Mutations in a minibinder against Flavihumibacter shikimate kinase

The target is shikimate kinase from Flavihumibacter: MHSVNMKIYLIGFMGSGKSHWGRKLSDSLNIPFFDLDDVIVFREGQPITEIFAEKGEEYFRLLEKDTLINLTESHDDFVISSGGGTPCFFGNIDYMKEHGKVIWLNTATPVLIDRLLKEKKHRPLLKDIPDEEMKSFIIKKLHDRKMYYEQAHLALHEEELSLDQIKAAIIHE

The starting design was a minibinder of 66 residues: MKTYEELAAMSLDEVIQYFREHGGESAELFREYIRRQNKKMTKEERKELWKMEQDIMKSLEKQSGR

Predicted starting complex, target first:
Amino acid sequence: MHSVNMKIYLIGFMGSGKSHWGRKLSDSLNIPFFDLDDVIVFREGQPITEIFAEKGEEYFRLLEKDTLINLTESHDDFVISSGGGTPCFFGNIDYMKEHGKVIWLNTATPVLIDRLLKEKKHRPLLKDIPDEEMKSFIIKKLHDRKMYYEQAHLALHEEELSLDQIKAAIIHE
Amino acid sequence: MKTYEELAAMSLDEVIQYFREHGGESAELFREYIRRQNKKMTKEERKELWKMEQDIMKSLEKQSGR
Repeated sequence: MHSVNMKIYLIGFMGSGKSHWGRKLSDSLNIPFFDLDDVIVFREGQPITEIFAEKGEEYFRLLEKDTLINLTESHDDFVISSGGGTPCFFGNIDYMKEHGKVIWLNTATPVLIDRLLKEKKHRPLLKDIPDEEMKSFIIKKLHDRKMYYEQAHLALHEEELSLDQIKAAIIHE
Repeated sequence: MKTYEELAAMSLDEVIQYFREHGGESAELFREYIRRQNKKMTKEERKELWKMEQDIMKSLEKQSGR
């Protein structure tokens, strides 16, 4: 037992803090951290918006799946912060559950709305959505995705988010 | 900066050293190298190169203003 193969996937909606907590968890466990979207951007050499514009969403979702599989197979341990849509395509949620521990950062909808409204001007994907449409946009998008997030091994709520809570969730599985 | 063809003629150890020395400046060359060599390498060789990917990404972040 010369290494513990700790493959940890964080899923959740945008604004849930996946990369923030993923980096903290990675540092605490002394294992690599990957932000899936950042790896895709690096490997493609262009931002996700340009990938969509030039090659379409289906291409991006295949690239997302291929990158997830490649990272999983290339590393013995890690924390991966997935994109908000990653679990929703190509059976990716099942794939992640077969290869590691999937933890849903289940931030409450009102908290997500509040954070995303405050961050709107700093998030290019949101800044063109009228403020009065933001709540309904978030609710609908989250509703469509929640059936995938619910398949995670564990869910942690906003009031429970701490490094100790995340580490405890990993250990009990 | 070396070309892909020059790197393809080098040993894996030499390629790894080259990318370590050049960091983020070599990012585009690294992408080309991985894309063209990936299917030709053993699993262990691929793992070694992919571990270096994070170092290159961190180098780009520092060069671009952190």

All structures and binding outcomes described here were predicted by computer, and none was measured.

The first mutant, Arg31Asn in the binder's third helix, was predicted to be harmful. It replaced a long, charged side chain with a short, neutral amide. Neither the mutant nor the starting design could be placed reliably on the target, so no contact explains the decline.

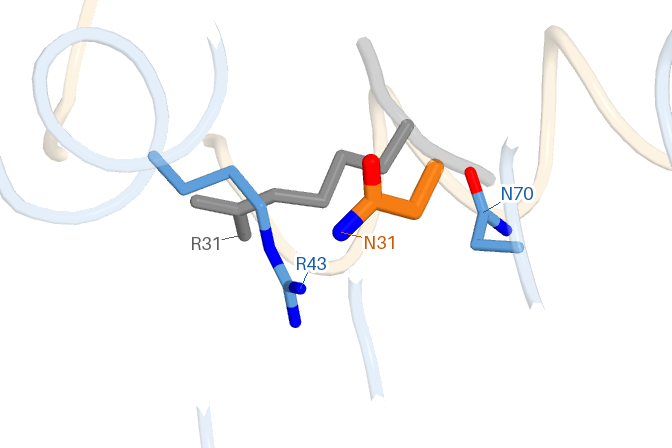
Arg31Asn near target Arg43 and Asn70, with the old binder overlaid on the new pose, the old side chain gray, the new one orange and target residues blue. Here and below, any dashes link polar atoms that lie close in one sampled model; a bond that most other predictions lack is treated as absent in the text.

Arg31Gln+Ile34Leu, both in the third helix, also lowered predicted affinity relative to the start. The pair removed a charge and moved the branch point of a hydrophobic side chain, and the binding mode stayed uncertain.

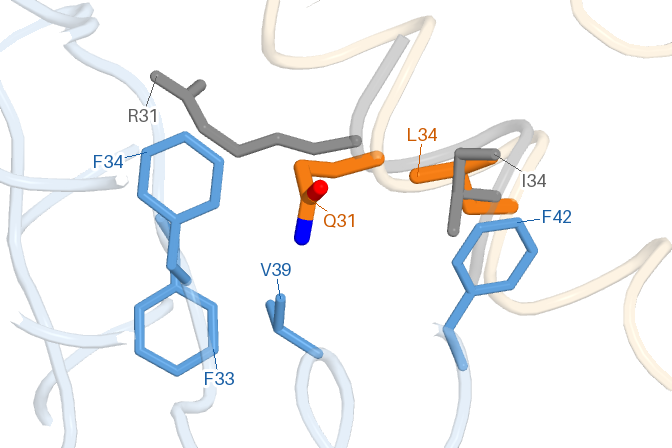
Arg31Gln+Ile34Leu near target Phe33, Phe34, Val39 and Phe42, with the old binder overlaid on the new pose.

Arg31Gln+Ile56Met was predicted to be deleterious as well. Pairing the glutamine with a flexible methionine in the fourth helix produced no clear pose, and the starting design was retained.

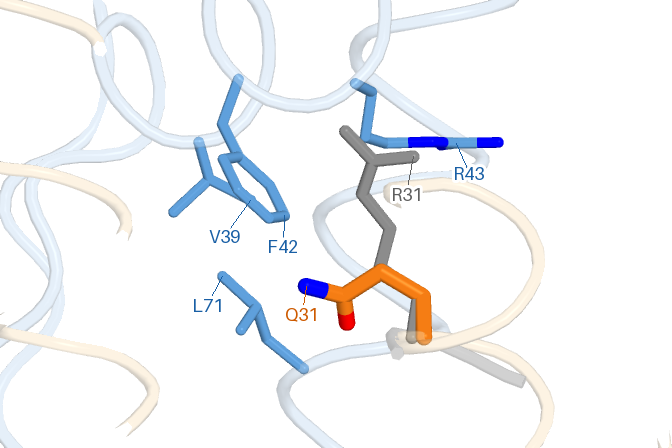
Arg31Gln near target Val39, Phe42, Arg43 and Leu71, with the old binder overlaid on the new pose.

With Ala27Val+Ser59Gln, the modelled interface improved greatly, and this became the best design so far. The binder now had a well-defined pose, with Val27 of its third helix against target Phe42. Gln59, in the fourth helix, made no consistent contact. Valine's extra methyl groups plausibly gave the aromatic ring more surface to rest on, although neither mutation was tried alone.

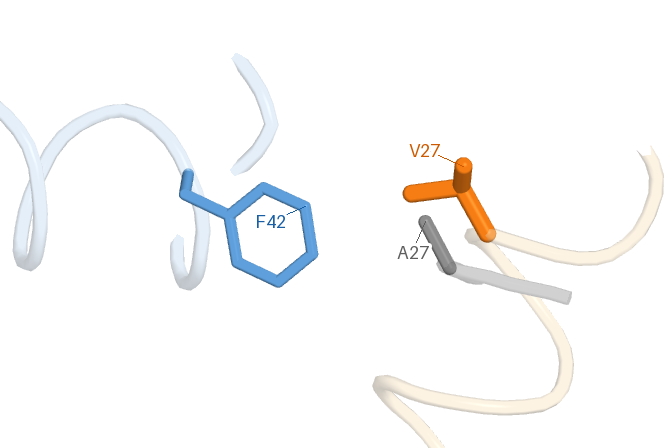
Ala27Val beside target Phe42.

Met57Ala, made on this new background, sharply decreased predicted affinity. The methionine had reached from the fourth helix to target Asp38 and Phe42, and without it the pose became uncertain. Alanine was probably too short to supply that packing.

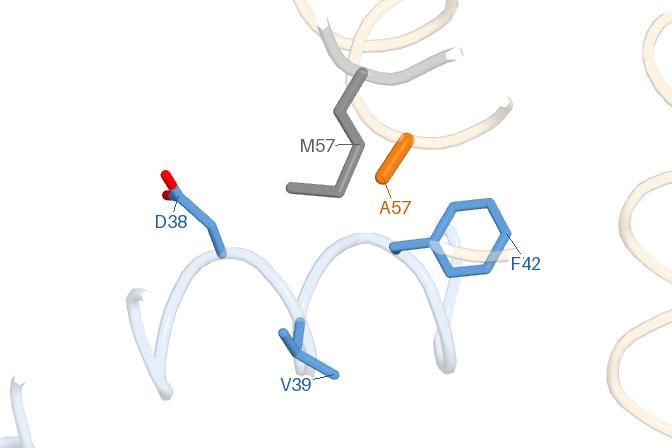
Met57Ala with target Asp38, Val39 and Phe42.

Glu53His was predicted to be very harmful. One turn from binder Met57, the glutamate had lain against target Phe42 and Arg43 and formed a salt bridge with the arginine. Histidine left no reliable pose, perhaps because its rigid ring could not put a polar group in the same place.

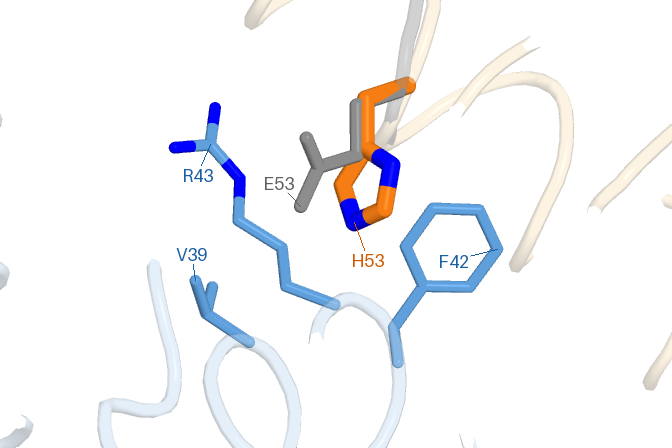
Glu53His overlaid on the earlier pose, with target Val39, Phe42 and Arg43.

The modelled interface deteriorated badly with Arg31Tyr+Trp50Asp. Binder Arg31 had hydrogen bonded to the backbone of target Phe42. Trp50, in the fourth helix, had nestled among target Phe34, Val39, Arg43, Asn70, Leu71 and His75, with a hydrogen bond to Asn70. A small, charged aspartate seems a poor match for that partly hydrophobic surface, but either mutation could have unsettled the pose.

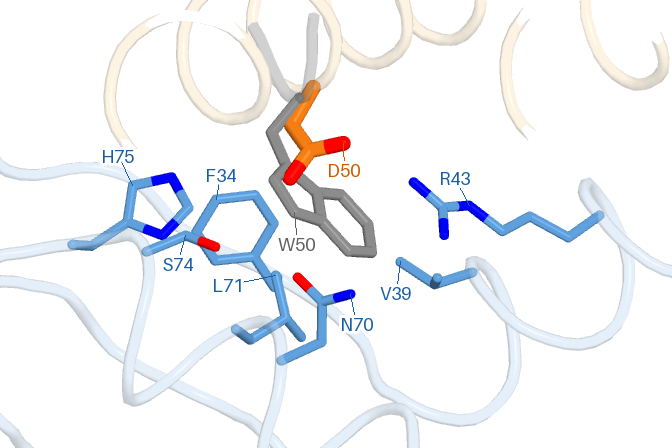
Trp50Asp overlaid on the earlier pose, with target Phe34, Val39, Arg43, Asn70, Leu71, Ser74 and His75.

Arg46Gln+Glu53Met was predicted to be strongly deleterious. Arg46, in the binder's fourth helix, had hydrogen bonded to target Ser74, which a shorter glutamine might not reach. Methionine at 53 offered length but no comparable polar partner for target Arg43. The pose became unreliable, and the two effects could not be separated.

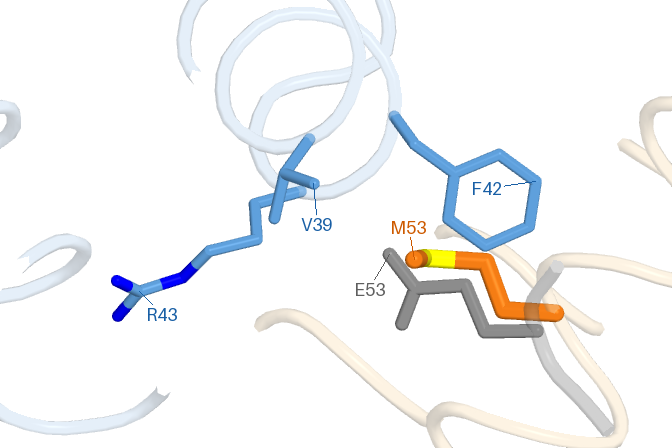
Glu53Met with target Val39, Phe42 and Arg43.

Predicted affinity also fell steeply with Glu53Leu+Met57Ile, and the binder lost its defined position. Both original residues had touched target Phe42, so hydrophobic character alone was apparently not enough there. Leucine cannot form the salt bridge to target Arg43, and the branched isoleucine may not follow methionine's path toward target Asp38.

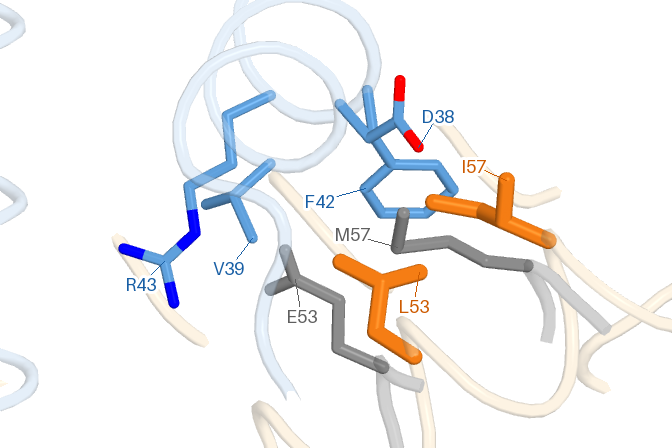
Glu53Leu+Met57Ile overlaid on the earlier pose, with target Asp38, Val39, Phe42 and Arg43.

Lys47Glu+Met57Phe was predicted to be highly harmful and gave no dependable pose. Lys47, in the fourth helix, had rested against target His75, and a glutamate there might be repelled by neighboring target Asp76. At 57, a rigid ring may have fitted target Asp38 and Phe42 less well than methionine. Either change could be responsible.

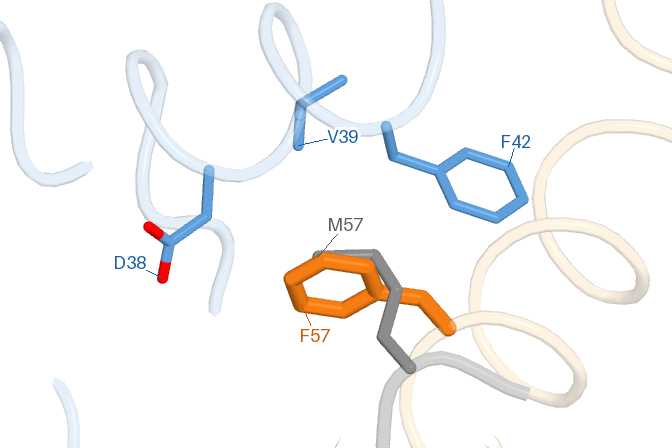
Met57Phe with target Asp38, Val39 and Phe42.

Glu53Gln was predicted to be beneficial and was carried forward. Glutamine preserved the packing against target Phe42 and Arg43 and replaced the salt bridge with a hydrogen bond to the same arginine. Next door, binder Gln54 gained a hydrogen bond to the backbone of target Phe33. Position 53 therefore seemed to need glutamate's shape and polar tip more than its charge, a combination that histidine, methionine and leucine all lack.

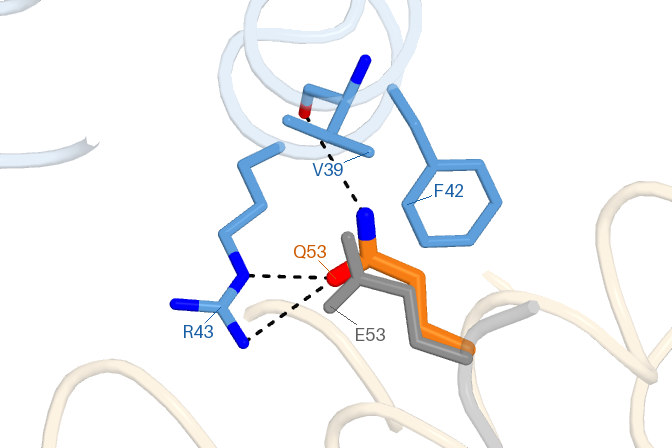
Glu53Gln with target Val39, Phe42 and Arg43.

Arg31Ala+Arg46Tyr caused a large decrease in predicted affinity. It removed the arginines that had hydrogen bonded to the target's Phe42 backbone and Ser74, respectively, and the pose became uncertain. Alanine's side chain cannot donate such a bond, and tyrosine presents its donor quite differently, though the share of each mutation is unknown.

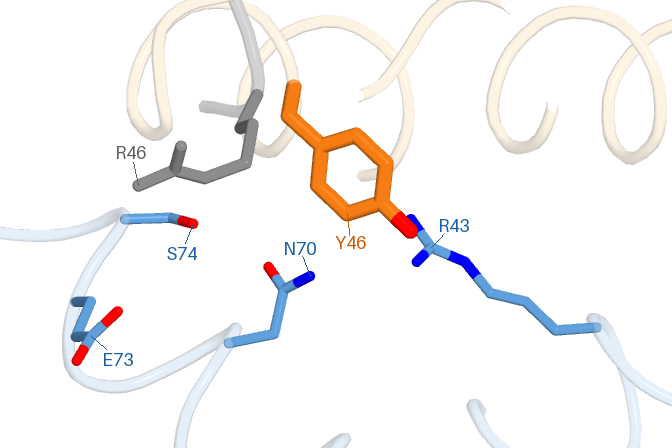
Arg46Tyr overlaid on the earlier pose, with target Arg43, Asn70, Glu73 and Ser74.

Lys43Arg+Asp55Phe increased predicted affinity and became the best design so far. Binder Lys43, in the fourth helix, had lain against target Ser74 and His75 and formed a salt bridge with target Asp76. Arginine kept these contacts and added hydrogen bonds to the target backbone at Glu73 and His75, as suits a broad guanidinium group with several donors. Phe55 had no lasting contact with the target, so the arginine is the likelier explanation, but it was not tested alone.

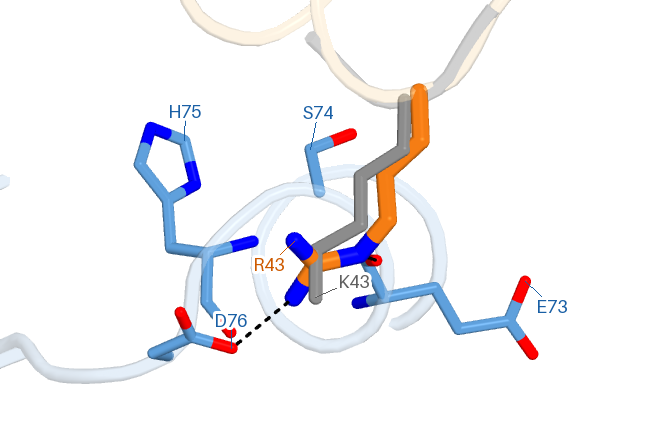
Lys43Arg with target Glu73, Ser74, His75 and Asp76.

Arg31Gln+Ile34Leu, tried again on this background, was predicted to be very deleterious. Binder Arg31 had supplied the hydrogen bond to the backbone of target Phe42, whereas Ile34 had only grazed target Arg43. That made the arginine the more obvious suspect for the loss of a clear pose, although this pair could not settle the matter.

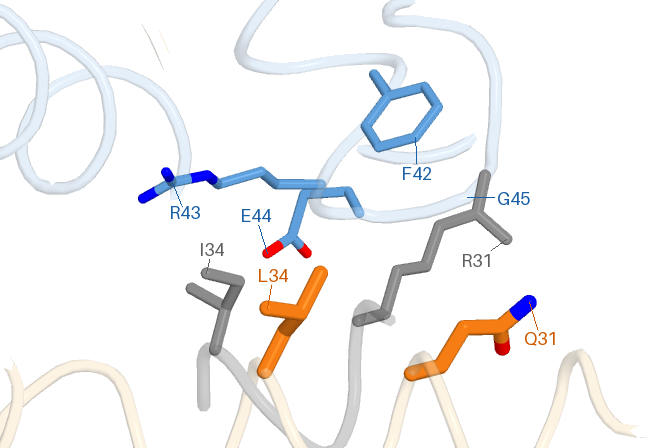
Arg31Gln+Ile34Leu overlaid on the earlier pose, with target Phe42, Arg43, Glu44 and Gly45.

With the reversion Gln53Glu, the modelled interface deteriorated. The salt bridge to target Arg43 returned, but a hydrogen bond that glutamine was by now making to the backbone of target Val39 disappeared. Binder Arg46 also lost its bond to target Ser74, and binder Trp50 lost its contact with target Thr67 and its bond to target Asn70. The neutral amide apparently helped seat the fourth helix as a whole, and Gln53 stayed.

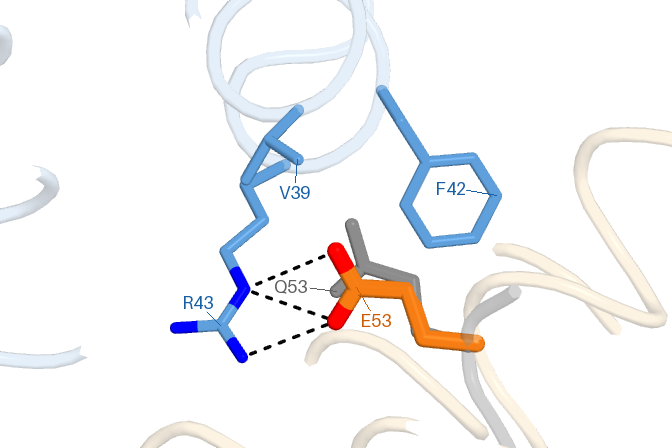
Gln53Glu with target Val39, Phe42 and Arg43.

Arg31Gln+Lys51Ala reduced predicted affinity severely and left the binder's placement in doubt. Lys51, in the fourth helix, had no regular partner on the target, so suspicion again fell on the bond between binder Arg31 and the backbone of target Phe42. An indirect effect of the alanine could not be excluded.

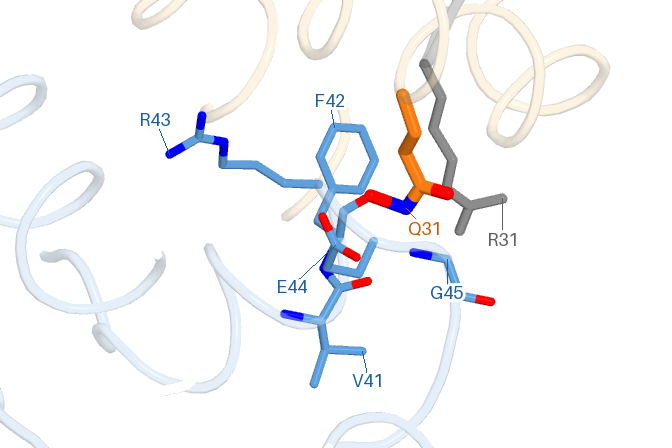
Arg31Gln with target Val41, Phe42, Arg43, Glu44 and Gly45.

Ile34Leu alone was predicted to be neutral and was not kept. Leucine lay more fully against target Arg43 than isoleucine had, but the added contact brought no clear gain. This position seemed to accept either hydrophobic shape.

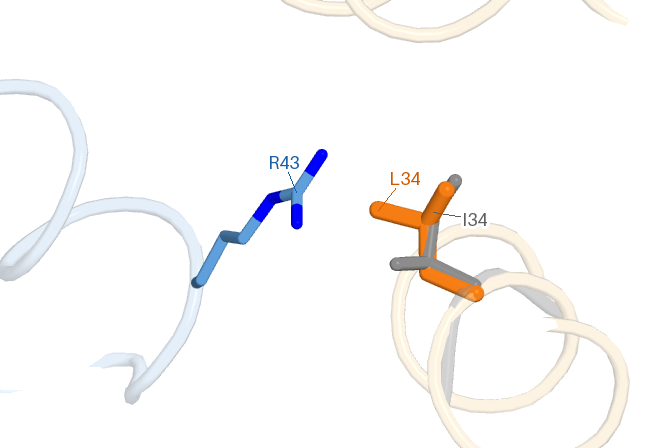
Ile34Leu beside target Arg43.

Arg31Gln alone was predicted to be very harmful. It was enough to make the pose unreliable, and so could account for the large losses seen when it was paired with Ile34Leu or Lys51Ala on this background. Glutamine can donate hydrogen bonds, but it probably lacked the reach or the charge to hold the backbone of target Phe42 as arginine had.

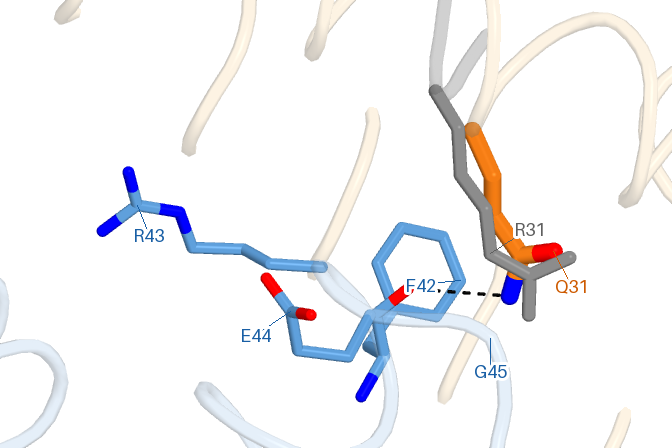
Arg31Gln with target Phe42, Arg43, Glu44 and Gly45.

The best design overall carried Ala27Val+Lys43Arg+Glu53Gln+Asp55Phe+Ser59Gln and had a confidently modelled interface, a large predicted improvement on the start: MKTYEELAAMSLDEVIQYFREHGGESVELFREYIRRQNKKMTREERKELWKMQQFIMKQLEKQSGR

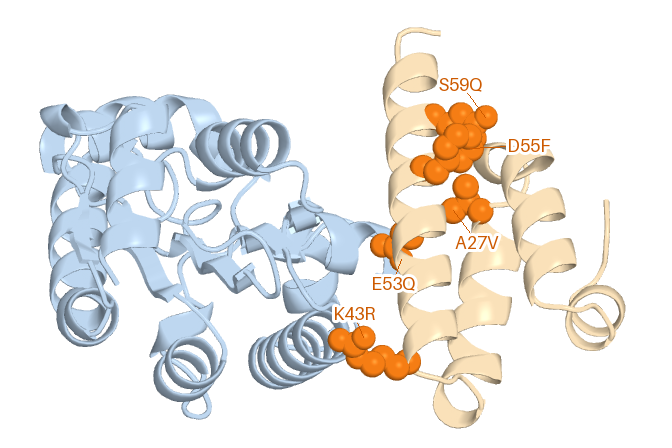
The final complex, with the target pale blue, the binder pale orange and side chains that differ from the start as orange spheres.

Taken together, the predictions favor a binder that surrounds target Phe42 with nonpolar side chains, here Val27 and Phe30 from the third helix and Ile56, Met57 and Leu60 from the fourth. At 57 they favor the long, flexible methionine. Alanine was deleterious on its own, while isoleucine and phenylalanine appeared only in harmful pairs. The other hydrophobic anchor is binder Trp50, whose large ring covers the surface around target Phe34, Val39 and Leu71 while hydrogen bonding to Asn70.

Around this core, the predictions favor long hydrogen bond donors, often directed at the target's backbone. Binder Arg31 holds the backbone of target Phe42, binder Gln53 engages target Arg43 and the backbone of Val39, and binder Gln54 reaches the backbone of target Phe33. Binder Arg43, Arg46 and Lys47 meet the target stretch from Glu73 to Asp76. Binder position 34 tolerates isoleucine or leucine, and Phe55 and Gln59 have no demonstrated role of their own. The clearest changes to avoid are shortening Arg31 or Met57 and putting histidine or glutamate in place of the amide at 53. Hydrophobic residues at 53 and replacements for Arg46, Lys47 or Trp50 also look unfavorable, though that evidence comes only from double mutants.